Editing a nanobody against a DUF1413 domain-containing protein

The starting design was a 125-residue nanobody that had no well-defined seat on its target, a DUF1413 domain-containing protein from Pseudomonadota. All structures and binding effects here were computed rather than measured, and they could be mistaken.

Target sequence: MDQVLQSRLQKTLSERPPGLFHFPEVYGRGWSGLYIGDRVKLGNDFLRLVRQGRFEGVEDTGDKKRGGRLYRKVRGRRDRDGAG

Starting design: DVQLVESGGGLVQPGGSLRLSCAASGFTFSEYPMGWFRQAPGKEREFIGAINPYGGFTYYADSEQGRFTISRDNSKNTLYLQMNSLRPEDTAVYYCAKFEYWSYSPRRFRENAYWGQGTLVTVSS

Predicted complex (target, then binder):
């Protein structure tokens, strides 16, 4: 997965409210126009990057539901300055 | 052969600071999440926090906010733990850990961790 797409996905994910999602929802426009082989490759690439923690606030749930593998956007980052 | 070697432990007074290091070898350091656990005498091993492969994002246990900072230097294959405002209850063996997957669950991190040998930190007057 190229850096342009990764950056676009990170921006989309950062703006998304907490909750469950499937990758096509975040990929967005153009998903339905991809050949199935390209969809599979992108889906596998996304899983790998999520498991590496490349997308802040995003984790693999380990579940598959209708529509494929299920991911979670966790609540936005808490202030780490805690004391202040 | 994955090897994680912690150092920098020792005796420190309450309120003091200490920086732990973990030298990593046997794997491509920059590709894996890393983190720290600790184990006080007679207690279970406790998750402190984790840092992603790129060092841009950290996740801390709810109990460890504000006093500890995890960082990494991928050019030196080294993980760090900066501990400030130390208390006697921070006395423990501190373990460096390599994780197979990123998670927001201390239990999942524990289940997928490869451990170092640990370094002892004693906080006492």
């Amino acid at each position: 997965m190229d850096q342009v797409l990764q950056s676009r996905l990170q921006k989309t994910l950062s703006e998304r409210p907490p909750g469950l999602f499937h990758f096509p929802e975040v990929y967005g426009r153009g998903w339905s126009g991809l050949y199935i082989g390209d969809r599979v490759k992108l889906g596998n690439d996304f899983l790998r990057l999520v498991r590496q923690g490349r997308f802040e606030g995003v984790e693999d749930t380990g579940d598959k539901k209708r529509g494929g593998r299920l991911y979670r956007k966790v609540r936005g980052r808490r202030d780490r300055d805690g004391a202040g | 052969d994955v090897q994680l070697v912690e150092s920098g432990g020792g005796l420190v007074q309450p309120g003091g600071s200490l920086r732990l290091s973990c030298a990593a070898s046997g794997f491509t350091f920059s590709e894996y999440p890393m983190g720290w656990f600790r184990q006080a005498p007679g207690k279970e091993r406790e998750f402190i926090g984790a840092i992603n492969p790129y060092g841009g994002f950290t996740y801390y246990a709810d109990s460890e906010q504000g006093r500890f900072t995890i960082s990494r230097d991928n050019s030196k294959n080294t993980l760090y733990l900066q501990m400030n405002s130390l208390r006697p209850e921070d006395t423990a063996v501190y373990y460096c850990a390599k994780f197979e997957y990123w998670s927001y669950s201390p239990r999942r991190f524990r289940e997928n961790a490869y451990w170092g040998q640990g370094t002892l930190v004693t906080v006492s007057s």

Residues are numbered sequentially along each chain, not by an antibody scheme. Each trial was made on the best design so far, and its edits were carried forward only if they improved on it.

Trial 1. At first pass, Y101L with W102Y seemed to leave predicted binding unchanged. These CDR3 edits replaced one aromatic ring with an aliphatic side chain and made its neighbour smaller. The nanobody could not be placed reliably before or after, so there were no contacts to compare, and the starting design stayed.

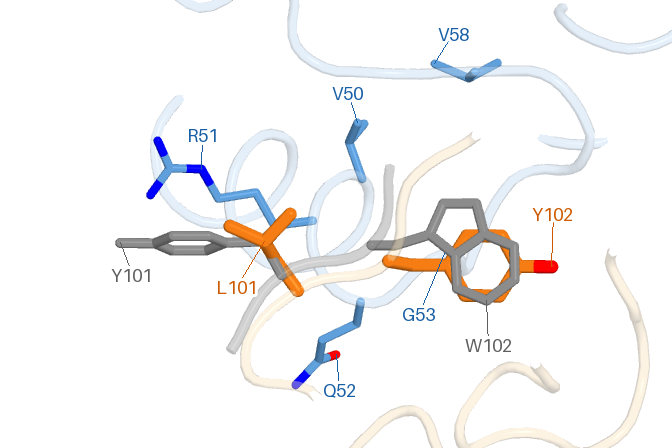
Y101L and W102Y are shown with the old side chains in gray, the new ones in orange, and target Val50 to Gly53 and Val58 in blue. Each close-up shows one of several predicted models, with close polar atoms joined by dashes; the text goes by what most predictions agree on, which may be fewer bonds.

Trial 2. The mutant carrying E31Q and G55N was classed as a predicted gain in affinity and became the best design so far. The nanobody now took up a defined position, though Gln31 in CDR1 only grazed target Gln52 and Asn55 in CDR2 had no lasting partner. Those contacts hardly explain the gain. Removing a charge or replacing a flexible glycine may have helped the loops settle.

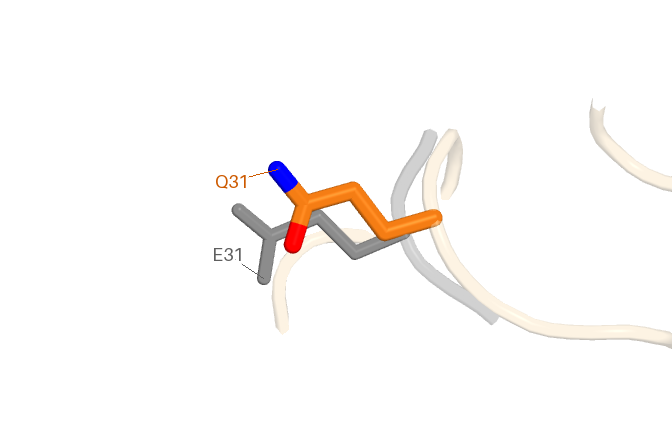
E31Q is shown with no target residue near enough to draw.

Trial 3. Should the binder carry F57N and T58R, the prediction was that its affinity would hold steady. In CDR2, Phe57 had rested against target Arg77, whereas Asn57 only brushed target Glu56. Arg58 gave up the threonine's faint contact with target Ala83, and binder Tyr54 lost its hydrogen bond to target Gln52. These contacts appeared dispensable, but with nothing gained the pair was dropped.

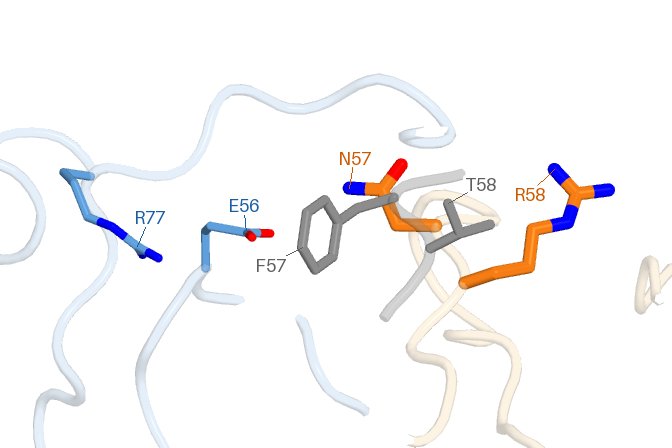
F57N and T58R are shown beside target Glu56 and Arg77.

Trial 4. With Y54F and Y59F introduced, what the model showed was steady binding, and neither was kept. Without its hydroxyl, binder residue 54 lost the hydrogen bond to target Gln52, and it left Gly53 while still lying against Gln52 and Arg54. Phe59 met target Arg77, where the tyrosine had made no consistent contact. The nanobody shifted and its Arg108 came away from target Thr61, so gains and losses may have cancelled.

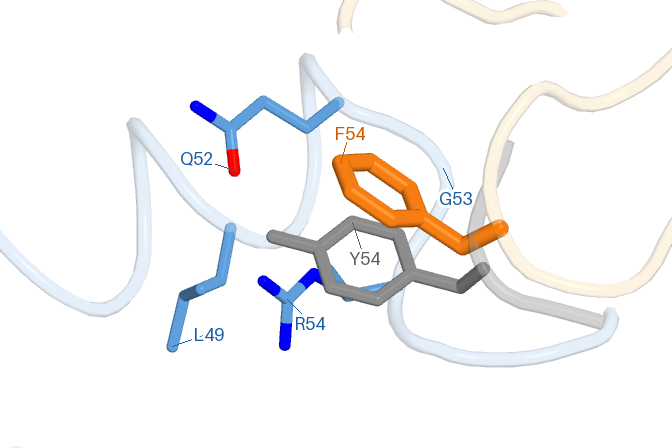
Y54F is shown with target Leu49, Gln52, Gly53 and Arg54.

Trial 5. Under F57V and Y104N, predicted affinity moved sharply downward. Binder Tyr104 had lain against target Gly57, Glu59 and Val74, hydrogen bonding to the Gly57 backbone and, through its own backbone, to Glu59. With that ring gone, along with the Phe57 ring beside target Arg77, no reliable binding mode remained. Asparagine was probably too short and polar to fill the tyrosine's place, although the valine could have contributed.

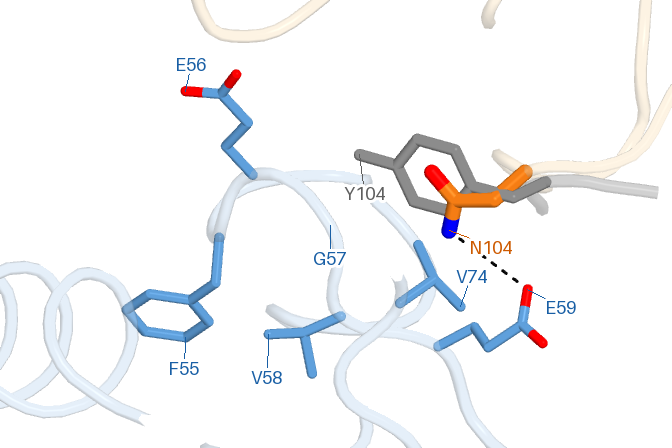
Y104N is shown with target Phe55 to Glu59 and Val74.

Trial 6. My read on F57N with W102M was a predicted gain in affinity, and both were carried forward. Met102 did what the tryptophan had done, contacting target Gly53 and making a backbone-to-backbone hydrogen bond with target Arg51. Asn57 traded the ring's contact with target Arg77 for light touches on Glu56 and Asp81. The nanobody shifted, so that its Asn55 and Tyr59 hydrogen bonded to target Glu56 and its Tyr104 reached target Val58, while its Tyr54 left target Gln52. Trimming two bulky side chains may have allowed a better seating, but neither edit was tested alone.

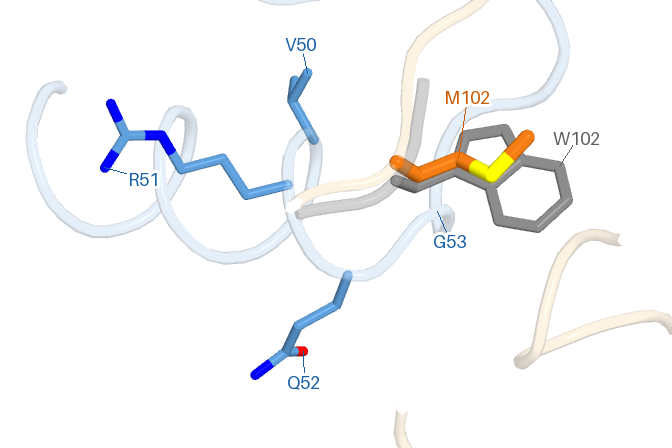
W102M is shown against target Val50, Arg51, Gln52 and Gly53.

Trial 7. On a quick look, M102H with R108H seemed neutral for modelled binding, and the pair was left behind. His102 preserved the contacts with target Arg51 and Gly53. Binder Arg108 had formed a salt bridge with target Asp60, hydrogen bonded to the Asp60 and Thr61 backbone and leaned on Thr61, whereas His108 merely skimmed Asp60. Relief of the arginine's repulsion from target Arg51 may have offset that loss. Target Glu56 also exchanged its hydrogen bond with binder Tyr59 for one with Tyr104.

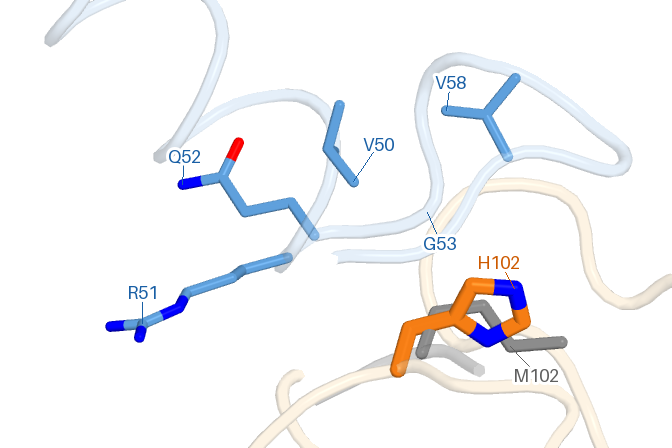
M102H is shown with target Val50 to Gly53 and Val58.

Trial 8. The Y59Q and R108Y mutant was classed as strongly affinity-reducing in the prediction. It removed both the tyrosine that bonded to target Glu56 and the arginine that held target Asp60 and Thr61, and the nanobody no longer docked convincingly. Since histidine had been tolerated at 108, the lost salt bridge alone seemed an insufficient cause. A bulkier ring there, or weakening both sites together, was more plausible.

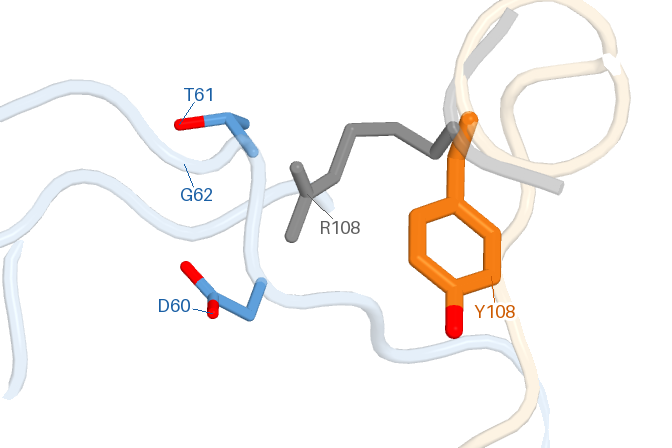
R108Y is laid onto the earlier design's pose, beside target Asp60, Thr61 and Gly62.

Trial 9. Should the binder carry N57Y and M102F, its affinity was expected to fall steeply. Asn57 had sat lightly by target Glu56 and Asp81, and Met102 by target Arg51 and Gly53, but with rings at both positions the placement became uncertain. An earlier design had docked with Phe57 and Trp102, so aromatic bulk was not forbidden. These particular rings may have fitted poorly together.

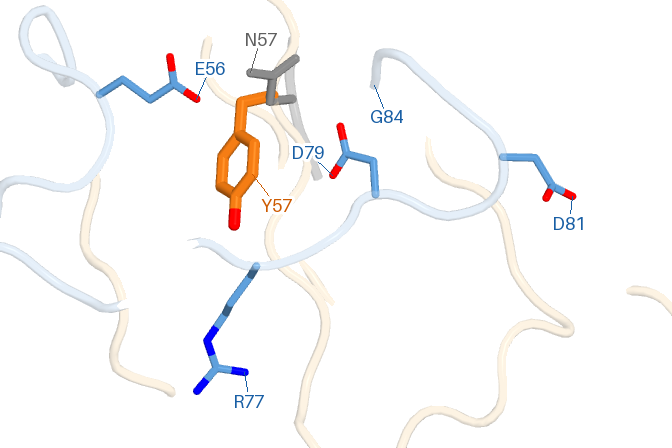
N57Y is shown among target Glu56, Arg77, Asp79, Asp81 and Gly84.

Trial 10. When Y101R and S103D went in, what came out was steady predicted binding, so they were not retained. Binder Tyr101 had lain against target Arg51 and hydrogen bonded to it. Arg101 kept the packing and gained a salt bridge to target Asp60, at the price of a positive charge beside Arg51. Asp103 replaced the serine's hydrogen bond to target Glu59 with another like-charge pairing. As the nanobody moved, its Arg108 formed a salt bridge with target Glu59 and its Tyr104 met target Glu56. The new attractions and repulsions apparently balanced.

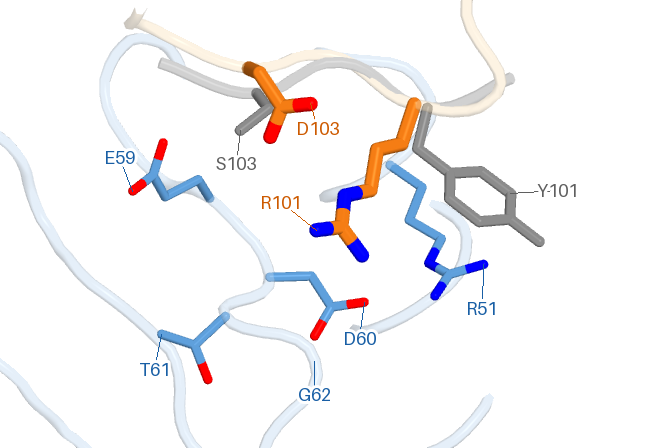
Y101R and S103D are shown with target Arg51 and Glu59 to Gly62.

Trial 11. Under Y54H and T58W, computed affinity did not move appreciably, and the best design so far stood. His54 lay against target Gly53 and Arg54 just as the tyrosine had, suggesting that another flat ring could serve there. Trp58 exchanged the threonine's hydrogen bond to target Asp79 for glancing contacts with Arg77 and Arg80, so its large surface went mostly unused.

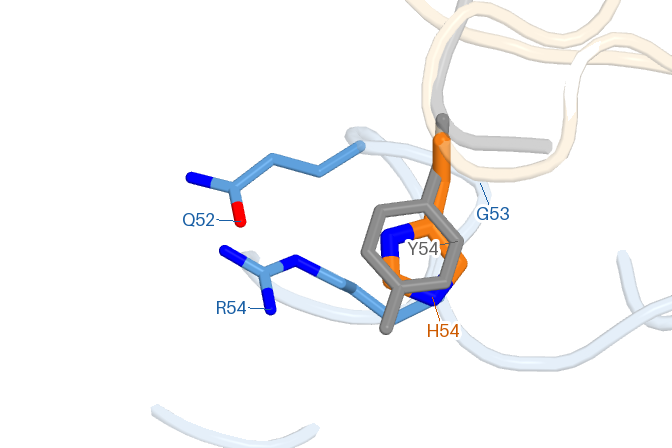
Y54H is shown next to target Gln52, Gly53 and Arg54.

Trial 12. I read N57R with Y104L as a large predicted loss of affinity. The complex lost its defined arrangement. Leucine is hydrophobic, but it offered neither the flat face that binder Tyr104 had laid against target Gly57, Val58, Glu59 and Val74 nor a hydroxyl for the Gly57 backbone. That was a likely cause, though a long, positive side chain replacing the lightly engaged Asn57 could also have interfered.

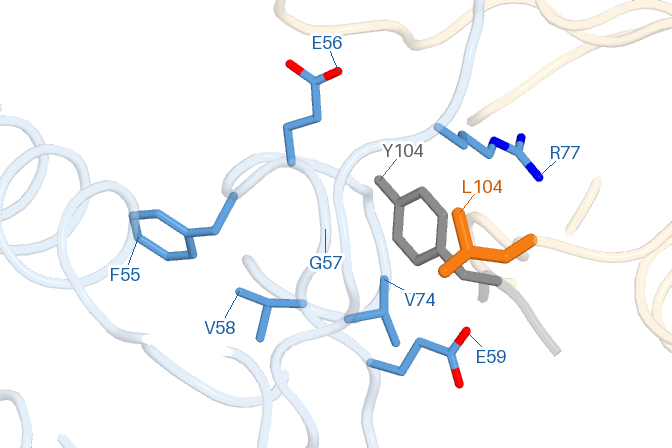
Y104L is shown with target Phe55 to Glu59, Val74 and Arg77.

Trial 13. At a glance, N55G with N57F seemed to hurt predicted binding badly. Both edits restored starting residues, removing the hydrogen bond from binder Asn55 to target Glu56 and the light contacts of Asn57, and the nanobody again had no settled position. Because Phe57 had been compatible with docking alongside Asn55, I suspected the glycine, although that earlier design also differed at position 102.

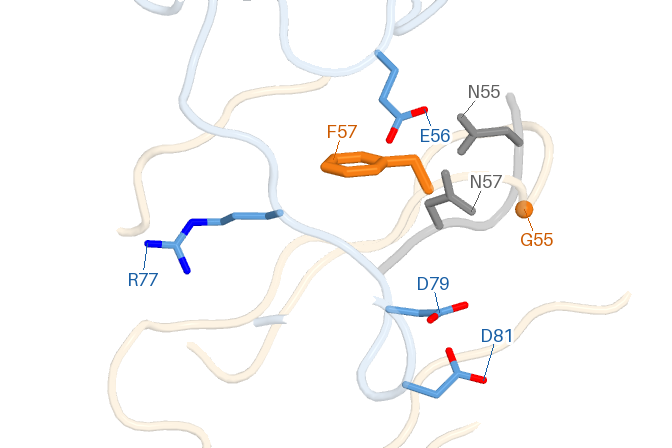
N55G and N57F are shown near target Glu56, Arg77, Asp79 and Asp81.

Trial 14. The mutant with E100K and F109L was classed as affinity-enhancing in the model and became the best design so far. Neither CDR3 position made a persistent contact with the target, before or after. Elsewhere, binder Tyr54 gained a hydrogen bond to target Arg54. An indirect effect on loop shape or overall charge was possible, but the contacts did not reveal the mechanism or which edit mattered.

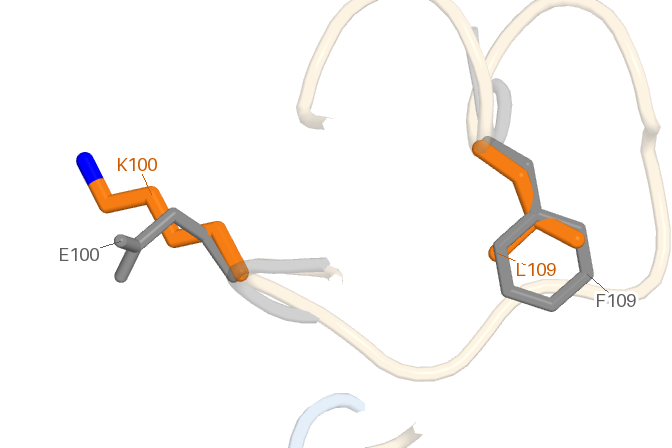
E100K and F109L are shown with no target residue within drawing distance.

Trial 15. Should the binder carry Y54E and Y59R, its affinity was predicted to drop a long way. Tyr54 had covered target Gly53 and Arg54 and hydrogen bonded to the latter, while Tyr59 by now had no regular partner. Glutamate might look a natural match for that arginine, yet no dependable complex formed. The ring's packing may have been worth more than a complementary charge, though Arg59 could have shared the blame.

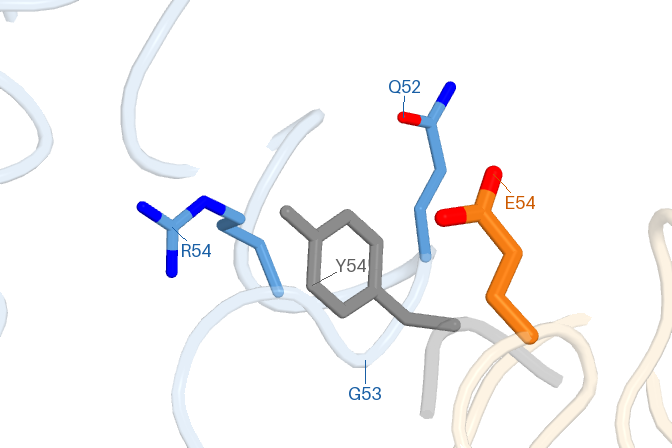
Y54E is laid onto the earlier design's pose, with target Gln52, Gly53 and Arg54.

Trial 16. With Y54D and Y104F introduced, what the prediction showed was much looser binding. The nanobody had no clear orientation on the target. Asp54 removed the ring from target Gly53 and Arg54, while Phe104 kept its ring but lacked the hydroxyl to bond with the target Gly57 backbone. With both changed together, this did not prove the hydroxyl essential.

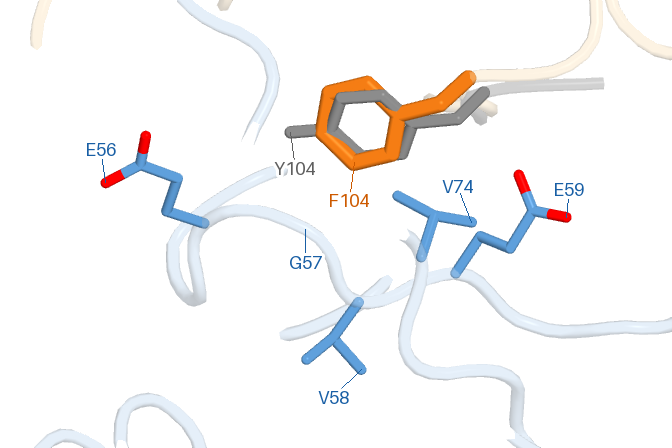
Y104F is shown against target Glu56 to Glu59 and Val74.

Trial 17. Under Y54D and Y101Q, modelled affinity moved far downward. Each tyrosine had lain against a target arginine and hydrogen bonded to it, Tyr54 with Arg54 and Tyr101 with Arg51, and without them the docking was unresolved. Aromatic faces suit arginine's flat, charged end, which may explain the loss. Every variant with an acid at binder position 54 had fared badly, though always alongside another edit.

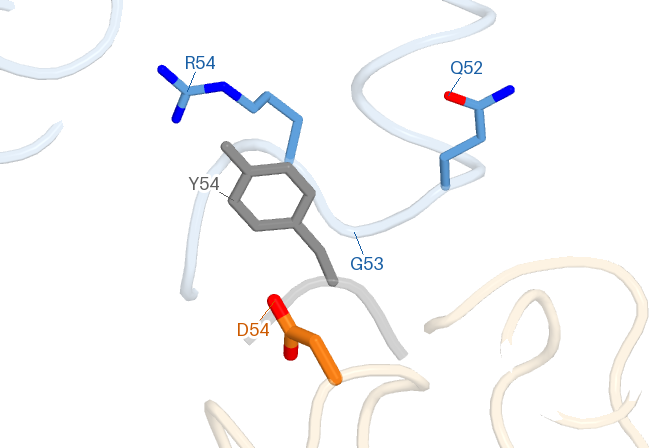
Y54D is laid onto the earlier design's pose, near target Gln52, Gly53 and Arg54.

Trial 18. My read on I51F with Y104L was a heavy loss in predicted affinity. No trustworthy placement survived. Leucine again displaced the tyrosine that engaged target Gly57, Glu59 and Val74, which was the simplest explanation. Binder Ile51 had no sustained contact with the target, but a larger residue there might have disturbed CDR2 from within.

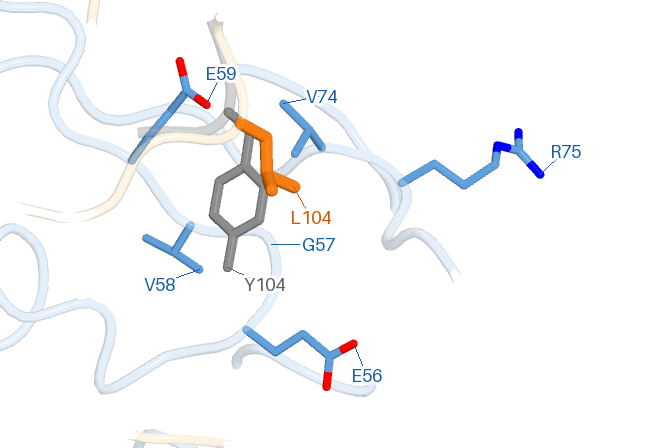
Y104L is shown with target Glu56 to Glu59, Val74 and Arg75.

The best design overall came from trial 14 and carried E31Q, G55N, F57N, E100K, W102M and F109L. It was predicted to bind far better than the start, with moderate confidence in the modelled interface.

Final design: DVQLVESGGGLVQPGGSLRLSCAASGFTFSQYPMGWFRQAPGKEREFIGAINPYNGNTYYADSEQGRFTISRDNSKNTLYLQMNSLRPEDTAVYYCAKFKYMSYSPRRLRENAYWGQGTLVTVSS

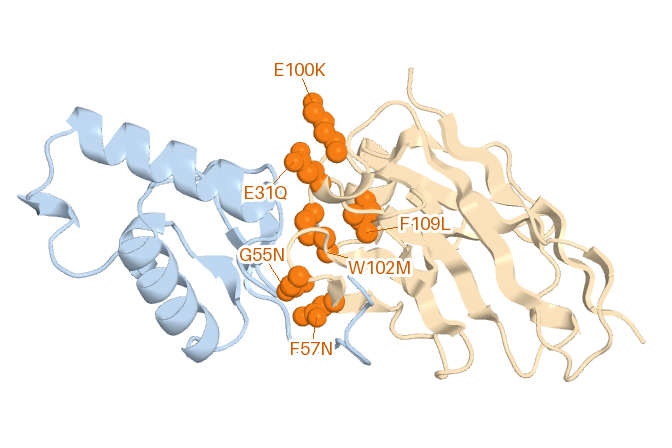
The whole final complex is shown with the target in pale blue, the binder in pale orange and the side chains that differ from the start as orange spheres.

Against this target, the predictions favored a CDR3 running from the helix at target Arg51 along the strand at Val58 to Asp60. Tyrosine at binder position 104 had the strongest support, combining ring packing with hydrogen bonds, and every pair of edits that replaced it fared far worse. Binder Ser103 and the Ser105 backbone added hydrogen bonds to target Glu59, while binder Tyr101 covered target Arg51 and binder Arg108 engaged target Asp60 and Thr61. Arginine at 101 and histidine at 108 were tolerated in their pairs. Position 102 bonded through its backbone, and methionine and histidine both suited it.

In CDR2, the predictions favored a ring at 54 against target Gly53 and Arg54, surrounded by small polar side chains: Asn52 and Asn55 bonding to target Glu56, and Asn57 to target Arg78. Framework Asp62 and Thr69 added polar contacts with target Arg77 and Arg80 respectively, though neither was varied. With the caution that all edits came in pairs, the predictions argued against an acid at binder position 54, a return to glycine at 55 with phenylalanine at 57, and any replacement tried for Tyr104.